Designing a minibinder for a K Homology domain-containing protein

The target is the K Homology domain-containing protein from Candidatus Aenigmatarchaeota archaeon.

Target sequence: MFDYVLIPEEKLKILKSNKKICEELEDLCSCKFHFSDVVEIDCDDPLRTLRIKEVLKAFGRGFEIDDCLNLLDESYSLEIIEVPEFSGKSRNRQIELKGRVIGKEGKSKNLIEKYAEVKLAIYGKTISIIGKWDRVRIAREAVEMLLSGRLHGSVYRFLESQTR

Starting binder: HMTEEEREAMFVEPMVETVFDQVMPLKTVAERKAKLREIAKLNQQDLKEIVKFAKKQGDAPEDTKELFKLVKEVIEEVEKETGQ

A model of the two together, with the target as the first chain:
Amino acid sequence: MFDYVLIPEEKLKILKSNKKICEELEDLCSCKFHFSDVVEIDCDDPLRTLRIKEVLKAFGRGFEIDDCLNLLDESYSLEIIEVPEFSGKSRNRQIELKGRVIGKEGKSKNLIEKYAEVKLAIYGKTISIIGKWDRVRIAREAVEMLLSGRLHGSVYRFLESQTR
Amino acid sequence: HMTEEEREAMFVEPMVETVFDQVMPLKTVAERKAKLREIAKLNQQDLKEIVKFAKKQGDAPEDTKELFKLVKEVIEEVEKETGQ
Repeated sequence: MFDYVLIPEEKLKILKSNKKICEELEDLCSCKFHFSDVVEIDCDDPLRTLRIKEVLKAFGRGFEIDDCLNLLDESYSLEIIEVPEFSGKSRNRQIELKGRVIGKEGKSKNLIEKYAEVKLAIYGKTISIIGKWDRVRIAREAVEMLLSGRLHGSVYRFLESQTR
Repeated sequence: HMTEEEREAMFVEPMVETVFDQVMPLKTVAERKAKLREIAKLNQQDLKEIVKFAKKQGDAPEDTKELFKLVKEVIEEVEKETGQ
């Protein structure tokens, strides 16, 4: 089955220059990759095609490749939050909202990752989440609370209420 | 499990930093209080926790002390307006 994924050019260059990563992905998925201005994918299995597209999307959203590989497991999901949906077009507002989610020295990001058991990536105009489906739902709500103006005490009390 | 003091310090410090960064770059007291009232619409409990935390702080920088004063004033004003 032939398909393709568009990812940011800087991320594409990393894949082009690191044949070892590409060979590992091809082996794991029984796929072949060809790199042009997109990532071209040729897999034997349509279900594997869908999963490898999610892996590559996540890589394009700023995740380390090892975190992306979790998306080969169907219990994991990727959620992508568009920051402009909360900030509007203002670049200063986008930077402010991303900063709330990251926190000083990454502390807010790390606490959300720890409490919800997810990985977060902040890249370009997106905040993205990888984790098991129920954990990703919780983390998405926590991130959206911050983007909507809730402070960290309220968000962390929410996260604690969801950990049983 | 964490003590109440440990939980407050762990969650309140990021809140203080976030509120400081939104409020204290504004130039006038009126602008700062208007921003704090906006924040209070969703965050009255968390701002009250900041005031509680501030009472335990003896040697904060002057601009942090000003923030704490303004937060306390806004919370008191909002409570009078809502009967809370």

All structures and outcomes here are computed predictions, plausible but untested by experiment.

1. The starting binder is our first reference. This trial puts histidine in place of its Thr18, which rests against target Arg100 and Leu151, and lysine in place of Gln22, which hydrogen-bonds to Arg100. Given these swaps, the variant is expected to fall far short of the reference in binding. The model finds no reliable pose. A bulky ring may crowd the site, or lysine may repel Arg100; the pair cannot separate these explanations.

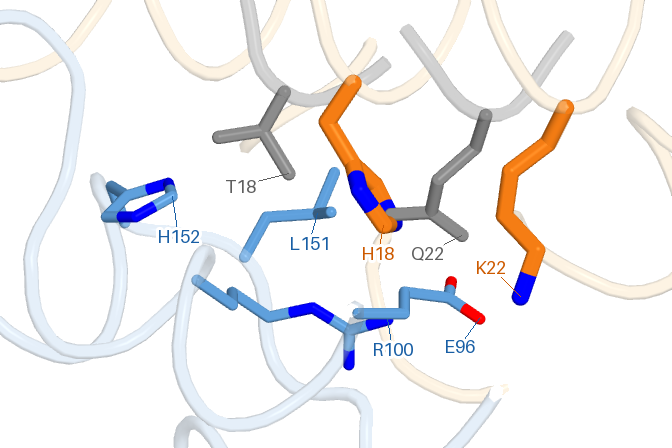
Histidine and lysine in place of binder Thr18 and Gln22, with old side chains gray, new ones orange, and target Glu96, Arg100, Leu151 and His152 blue. In every panel, a dashed line is a polar contact in that particular model; a bond that most other predictions lack is treated as absent in the text.

2. Next comes lysine in place of Glu17, which lies against target Lys104 from the binder's first helix. The predicted binding verdict is unfavorable, and the reference stays. No convincing complex emerges, probably because the swap brings two positive charges together.

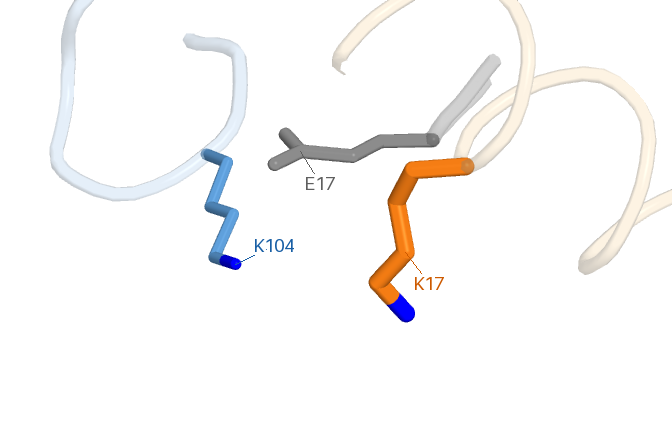
Lysine in place of binder Glu17, with target Lys104.

3. Binder Pro14, also in the first helix, touches target His152. With glutamate in place of Pro14, the complex is likely tighter, and this variant becomes the reference. Glu14 forms a salt bridge with target Lys107 and leans on Tyr156. Contacts shift elsewhere too: binder Glu8 and Phe11 engage target Arg157, while binder Met15, Leu42 and Asp46 give up some interactions. Charge pairing may explain the gain, as may removing a proline, which cannot donate a helix's backbone hydrogen bond.

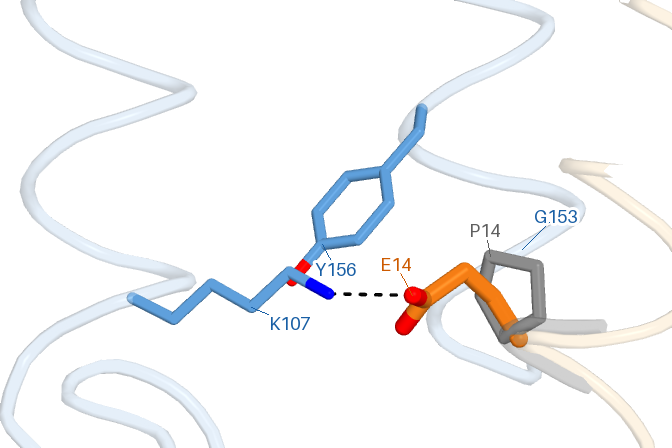
Glutamate in place of binder Pro14, the old binder overlaid on the new pose, with target Lys107, Gly153 and Tyr156.

4. Binder Arg7 makes a salt bridge with target Glu160 but sits near the like-charged Arg164. Given phenylalanine in place of Arg7, binding is expected to fall short of the reference. The ring only grazes target Tyr115, so losing the contact with Glu160 seems to outweigh any relief from repulsion.

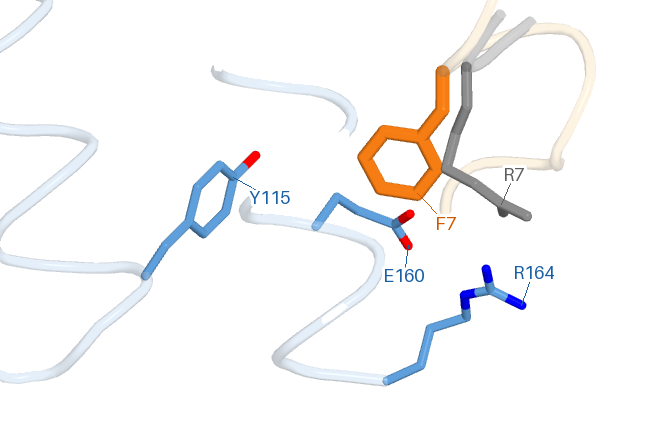
Phenylalanine in place of binder Arg7, with target Tyr115, Glu160 and Arg164.

5. This trial puts aspartate in place of Glu8, which pairs with target Arg157, and proline back in place of Glu14, which meets target Lys107 and Tyr156. The computed binding verdict is strongly unfavorable. Asp8 holds no lasting contact and Pro14 merely brushes target His152, although binder Asp46 gains interactions. The lost salt bridges are a plausible cause, with each swap's share unknown.

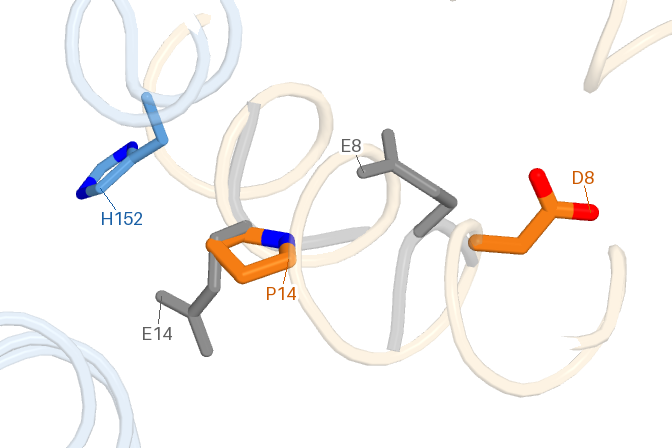
Proline and aspartate in place of binder Glu14 and Glu8, the old binder overlaid on the new pose, with target His152.

6. Here the only swap is proline in place of Glu8, the binder's partner for target Arg157. The complex is likely far looser than with the reference. Pro8 makes no stable contact, though binder Phe11 now reaches target Gly153. Proline removes the salt bridge and may also distort the first helix, so charge need not be the whole explanation.

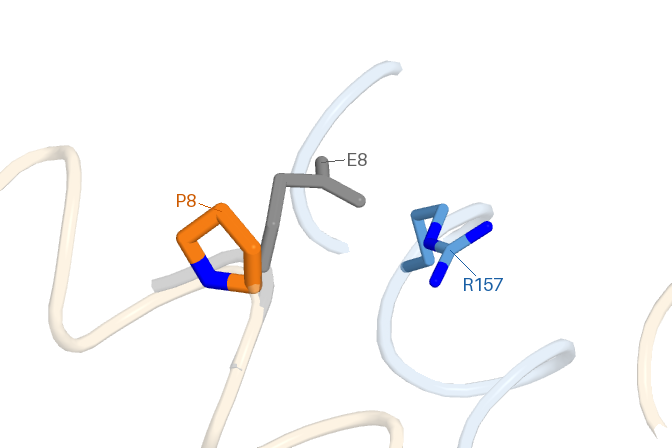
Proline in place of binder Glu8, with target Arg157.

7. The binder receives serine in place of His1, at its flexible beginning, and aspartate in place of Glu79, in the third helix. Neither original residue keeps contact with the target. Given these swaps, the variant is expected to roughly equal the reference in binding. The replacements also stay off the target, which probably explains the tie. A tie leaves the reference unchanged.

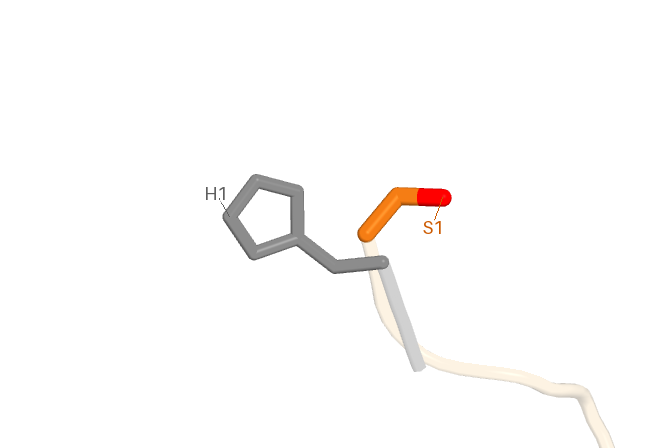
Serine in place of binder His1, with no target residue near enough to draw.

8. Binder Gly83 lies in the tail, without a regular partner on the target. For lysine in place of Gly83, the predicted binding verdict is neutral. Lysine finds no partner either; compared with trial 2, this suggests that an added charge matters according to where it sits.

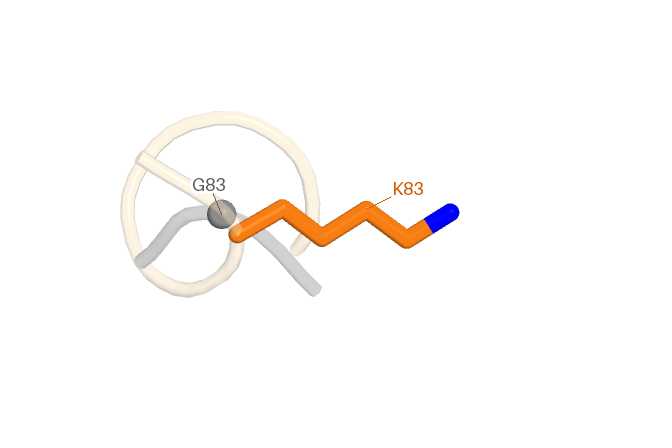
Lysine in place of binder Gly83, with no target residue near enough to draw.

9. Now we have aspartate in place of Thr18, which in this reference hydrogen-bonds to target His152, and isoleucine in place of Leu42, a second-helix residue against target Ser148 and Gly149. The complex is likely far tighter, and both swaps enter the reference. Asp18 forms a salt bridge with target Arg100, nestles against Leu151 and His152, and hydrogen-bonds to the backbone and side chain of His152. Ile42 keeps leucine's contacts and adds target Arg150. A short carboxylate that both pairs with a charge and accepts hydrogen bonds looks well suited here, but neither swap is tested alone.

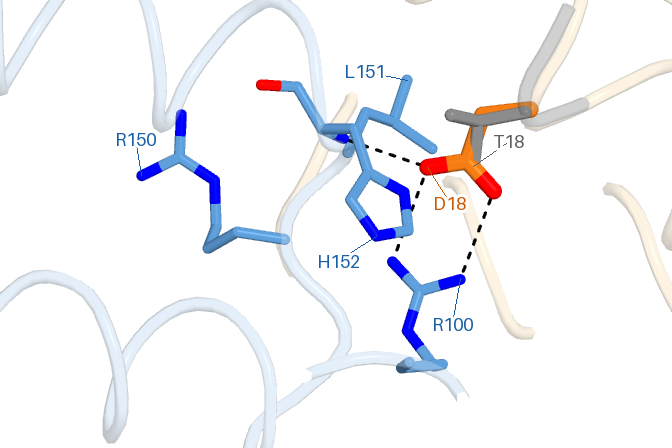
Aspartate in place of binder Thr18, with target Arg100, Arg150, Leu151 and His152.

10. Binder Arg7 lies along target Glu160 and pairs with its charge, still close to Arg164. Given leucine in place of Arg7, binding is expected to about match the reference. Leucine loses both the salt bridge and the repulsion but still touches Glu160. Phenylalanine does not, so keeping that contact may matter more than keeping the charge.

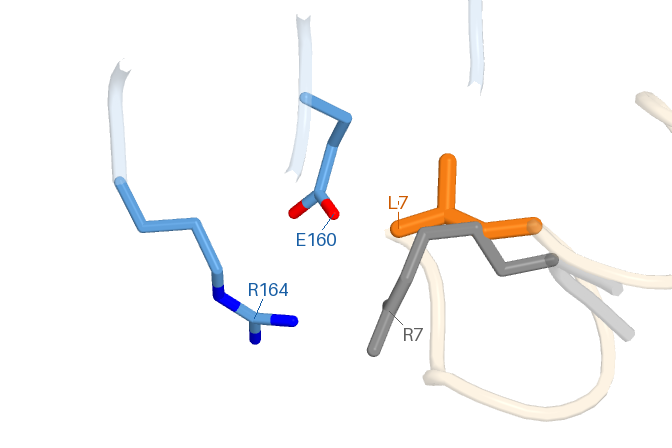
Leucine in place of binder Arg7, with target Glu160 and Arg164.

11. This trial puts tryptophan in place of Val12, which skims target Arg157, and histidine in place of Asp18, which engages target Arg100, Leu151 and His152. The modelled binding verdict is strongly unfavorable. The binder can no longer be placed with confidence. Histidine at 18 also appears in trial 1, which casts suspicion on it, though the large tryptophan could contribute.

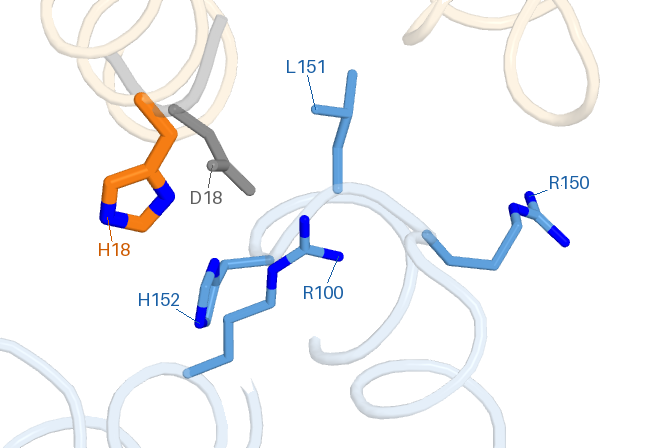
Histidine in place of binder Asp18, with target Arg100, Arg150, Leu151 and His152.

12. Binder Met15 covers target Leu151, Gly153 and Ser154. With isoleucine in place of Met15, the complex is likely about as tight as with the reference. Isoleucine loses Ser154 but keeps the others, while binder Ile39 and Asp46 close in on Leu151. Either hydrophobic side chain appears adequate for this patch.

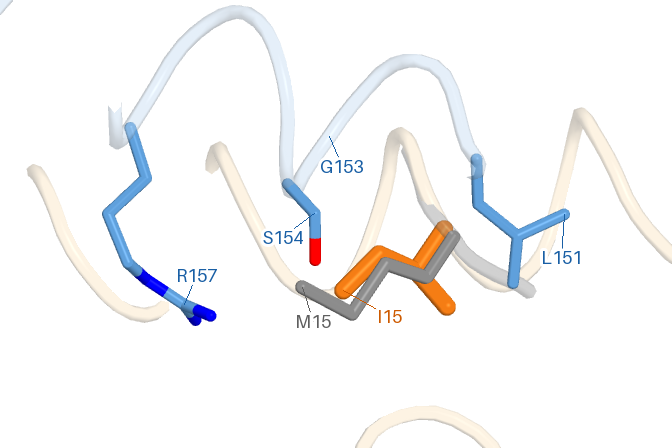
Isoleucine in place of binder Met15, with target Leu151, Gly153, Ser154 and Arg157.

13. The second helix takes threonine in place of Ile42, which lines target Ser148 through Arg150, and serine in place of Asp46, which pairs with Arg150 and hydrogen-bonds to target Ser154. Given both, the variant is expected to bind much like the reference. Thr42 bonds to Arg150 through its backbone and Ser46 keeps the Ser154 bond, while binder Asn43 loses its hydrogen bond to Arg150. The salt bridge at 46 thus seems dispensable in this combination.

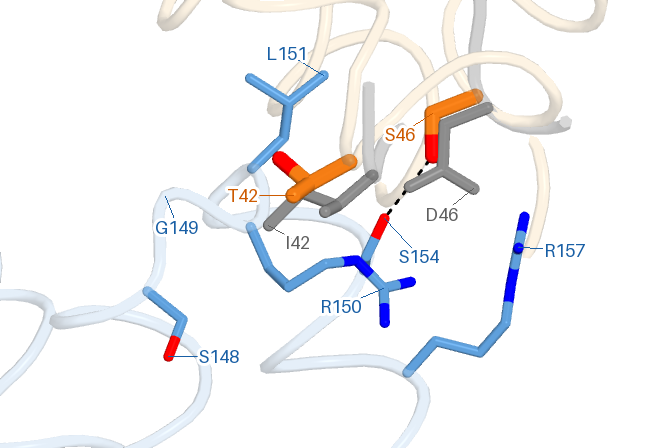
Threonine and serine in place of binder Ile42 and Asp46, with target Ser148 through Leu151, Ser154 and Arg157.

14. Next are glutamate in place of Asp21, which pairs with target Lys104, and asparagine in place of Ile42, beside target Ser148 through Arg150. The computed binding verdict is neutral. Glu21 preserves the salt bridge, and Asn42 hydrogen-bonds to the backbone of Ser148 and, through its own backbone, to Arg150. Polar contacts may make up for the lost packing.

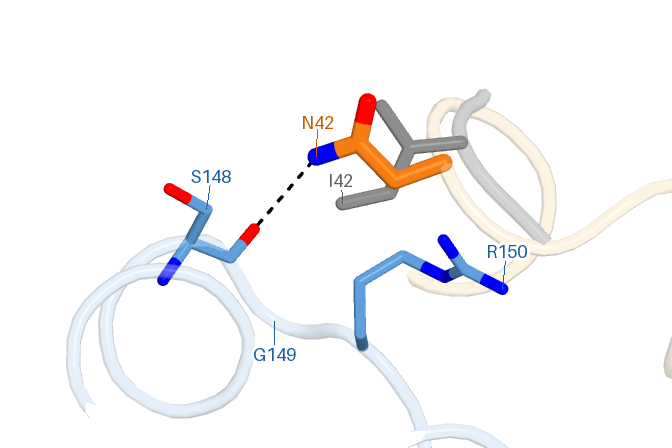
Asparagine in place of binder Ile42, with target Ser148, Gly149 and Arg150.

15. This trial puts tryptophan in place of Phe11, which spans target Tyr156, Arg157 and Glu160, and threonine in place of Met15, over target Leu151, Gly153 and Ser154. The complex is likely looser than with the reference. Trp11 loses Tyr156 and Thr15 retains only Leu151, although binder Ile39 and Asp46 also reach that leucine. Poorer coverage of the target helix is a reasonable explanation, and either swap could be responsible.

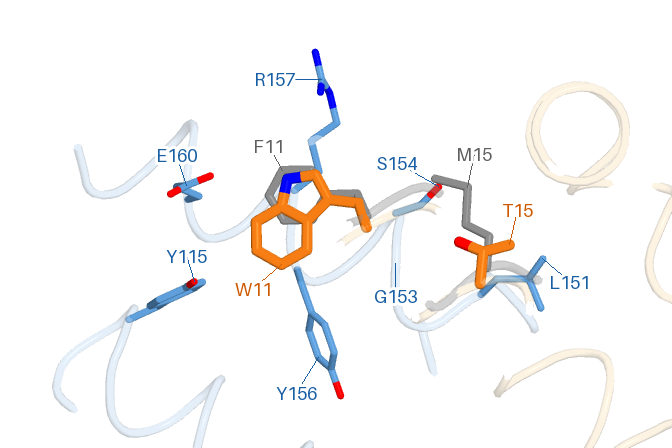
Tryptophan and threonine in place of binder Phe11 and Met15, with target residues including Leu151, Gly153, Tyr156, Arg157 and Glu160.

16. The binder takes tryptophan in place of Gln22, now only just reaching target Arg100 and Leu151, and glutamate in place of Ile42, along target Ser148 through Arg150. Given this pair, binding is expected to stay level with the reference. Trp22 settles against Arg100 and Leu151, while Glu42 offers only a backbone hydrogen bond to Arg150. A gain may cancel a loss, or neither may matter much.

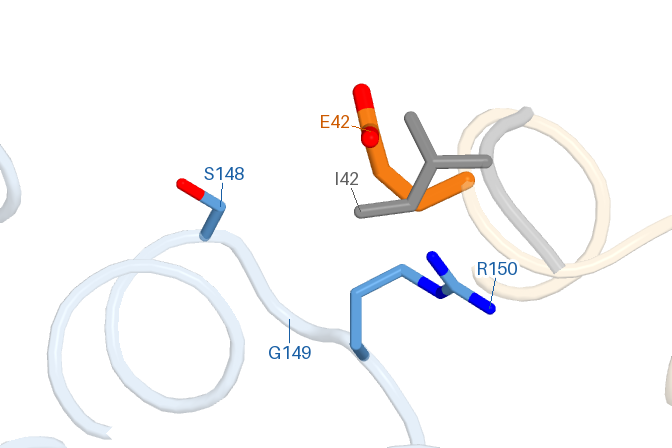
Glutamate in place of binder Ile42, with target Ser148, Gly149 and Arg150.

17. Tyrosine goes in place of both Asp18 and Asn43. Binder Asp18 holds target Arg100, Leu151 and His152, while binder Asn43 hydrogen-bonds to target Arg150 and the backbone of Gly149 and Leu151. The predicted binding verdict is strongly unfavorable. No trustworthy pose results. Large rings probably cannot fit where short polar side chains approach the target's backbone, though their separate effects are unknown.

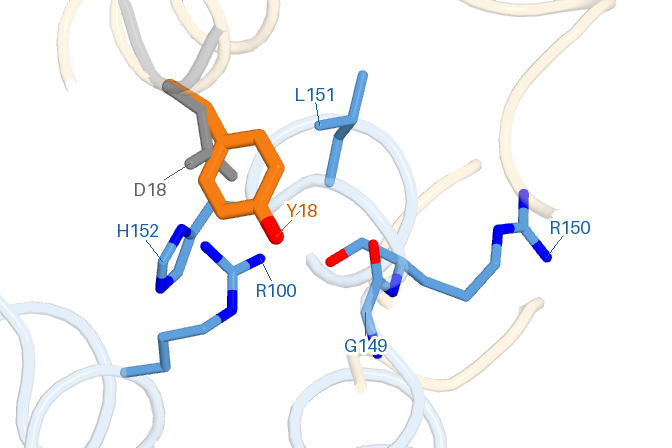
Tyrosine in place of binder Asp18, the variant overlaid on the earlier pose, with target Arg100 and Gly149 through His152.

18. Threonine goes in place of both Val12, which lightly touches target Arg157, and Val51, a second-helix residue with no sustained target contact. The complex is likely about as tight as with the reference. Contacts at both positions are unchanged, presumably because threonine resembles valine in shape and neither site is central to the interface.

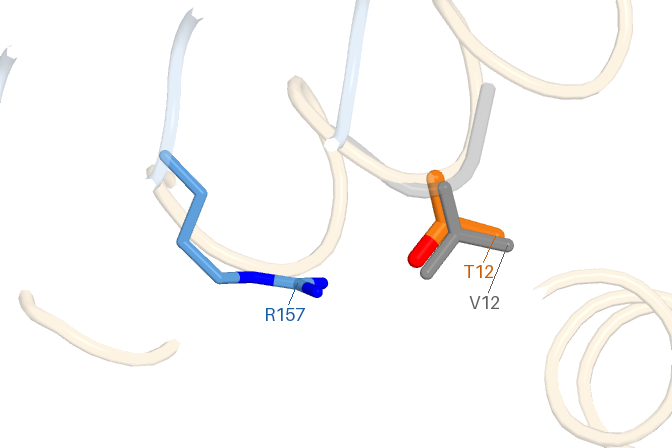
Threonine in place of binder Val12, with target Arg157.

The best design overall is the one from trial 9, predicted to bind far better than the starting binder. It carries glutamate in place of Pro14, aspartate in place of Thr18 and isoleucine in place of Leu42, and its interface is modelled with confidence.

Final binder: HMTEEEREAMFVEEMVEDVFDQVMPLKTVAERKAKLREIAKINQQDLKEIVKFAKKQGDAPEDTKELFKLVKEVIEEVEKETGQ

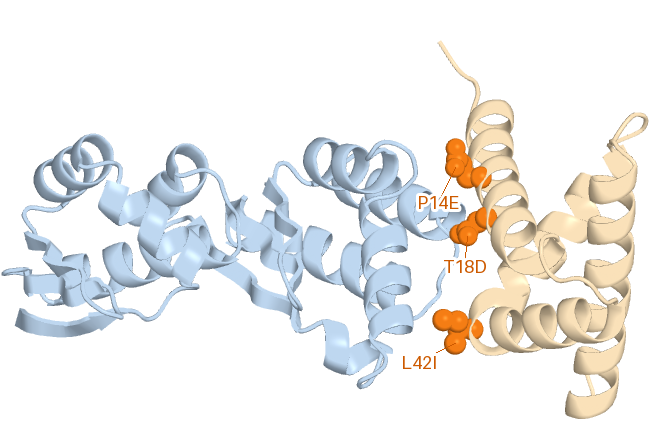
The whole final complex, with the target pale blue, the binder pale orange and side chains that differ from the start as orange spheres.

The predictions favor an acidic first helix facing the target's basic residues. Binder Glu8 pairs with target Arg157, Glu14 with Lys107, Glu17 and Asp21 with Lys104, and Asp18 with Arg100, where its short side chain also bonds to target His152. Among these charges they favor hydrophobic cover: binder Phe11 against target Tyr156, and methionine or isoleucine at 15, along with Val19, over target Leu151. On the second helix, binder Asn43 grips the target loop's backbone and Glu49 pairs with target Arg157, though neither is tested alone.

Binder position 42 appears to accept varied side chains, 46 tolerates serine in the combination tried, and 7 takes arginine or leucine. Swaps away from the interface make little predicted difference. The predictions argue against lysine at 17, proline at 8 or 14 and phenylalanine at 7. On the evidence of paired swaps, they also disfavor bulky rings at 18 or 43, and tryptophan at 11 together with threonine at 15.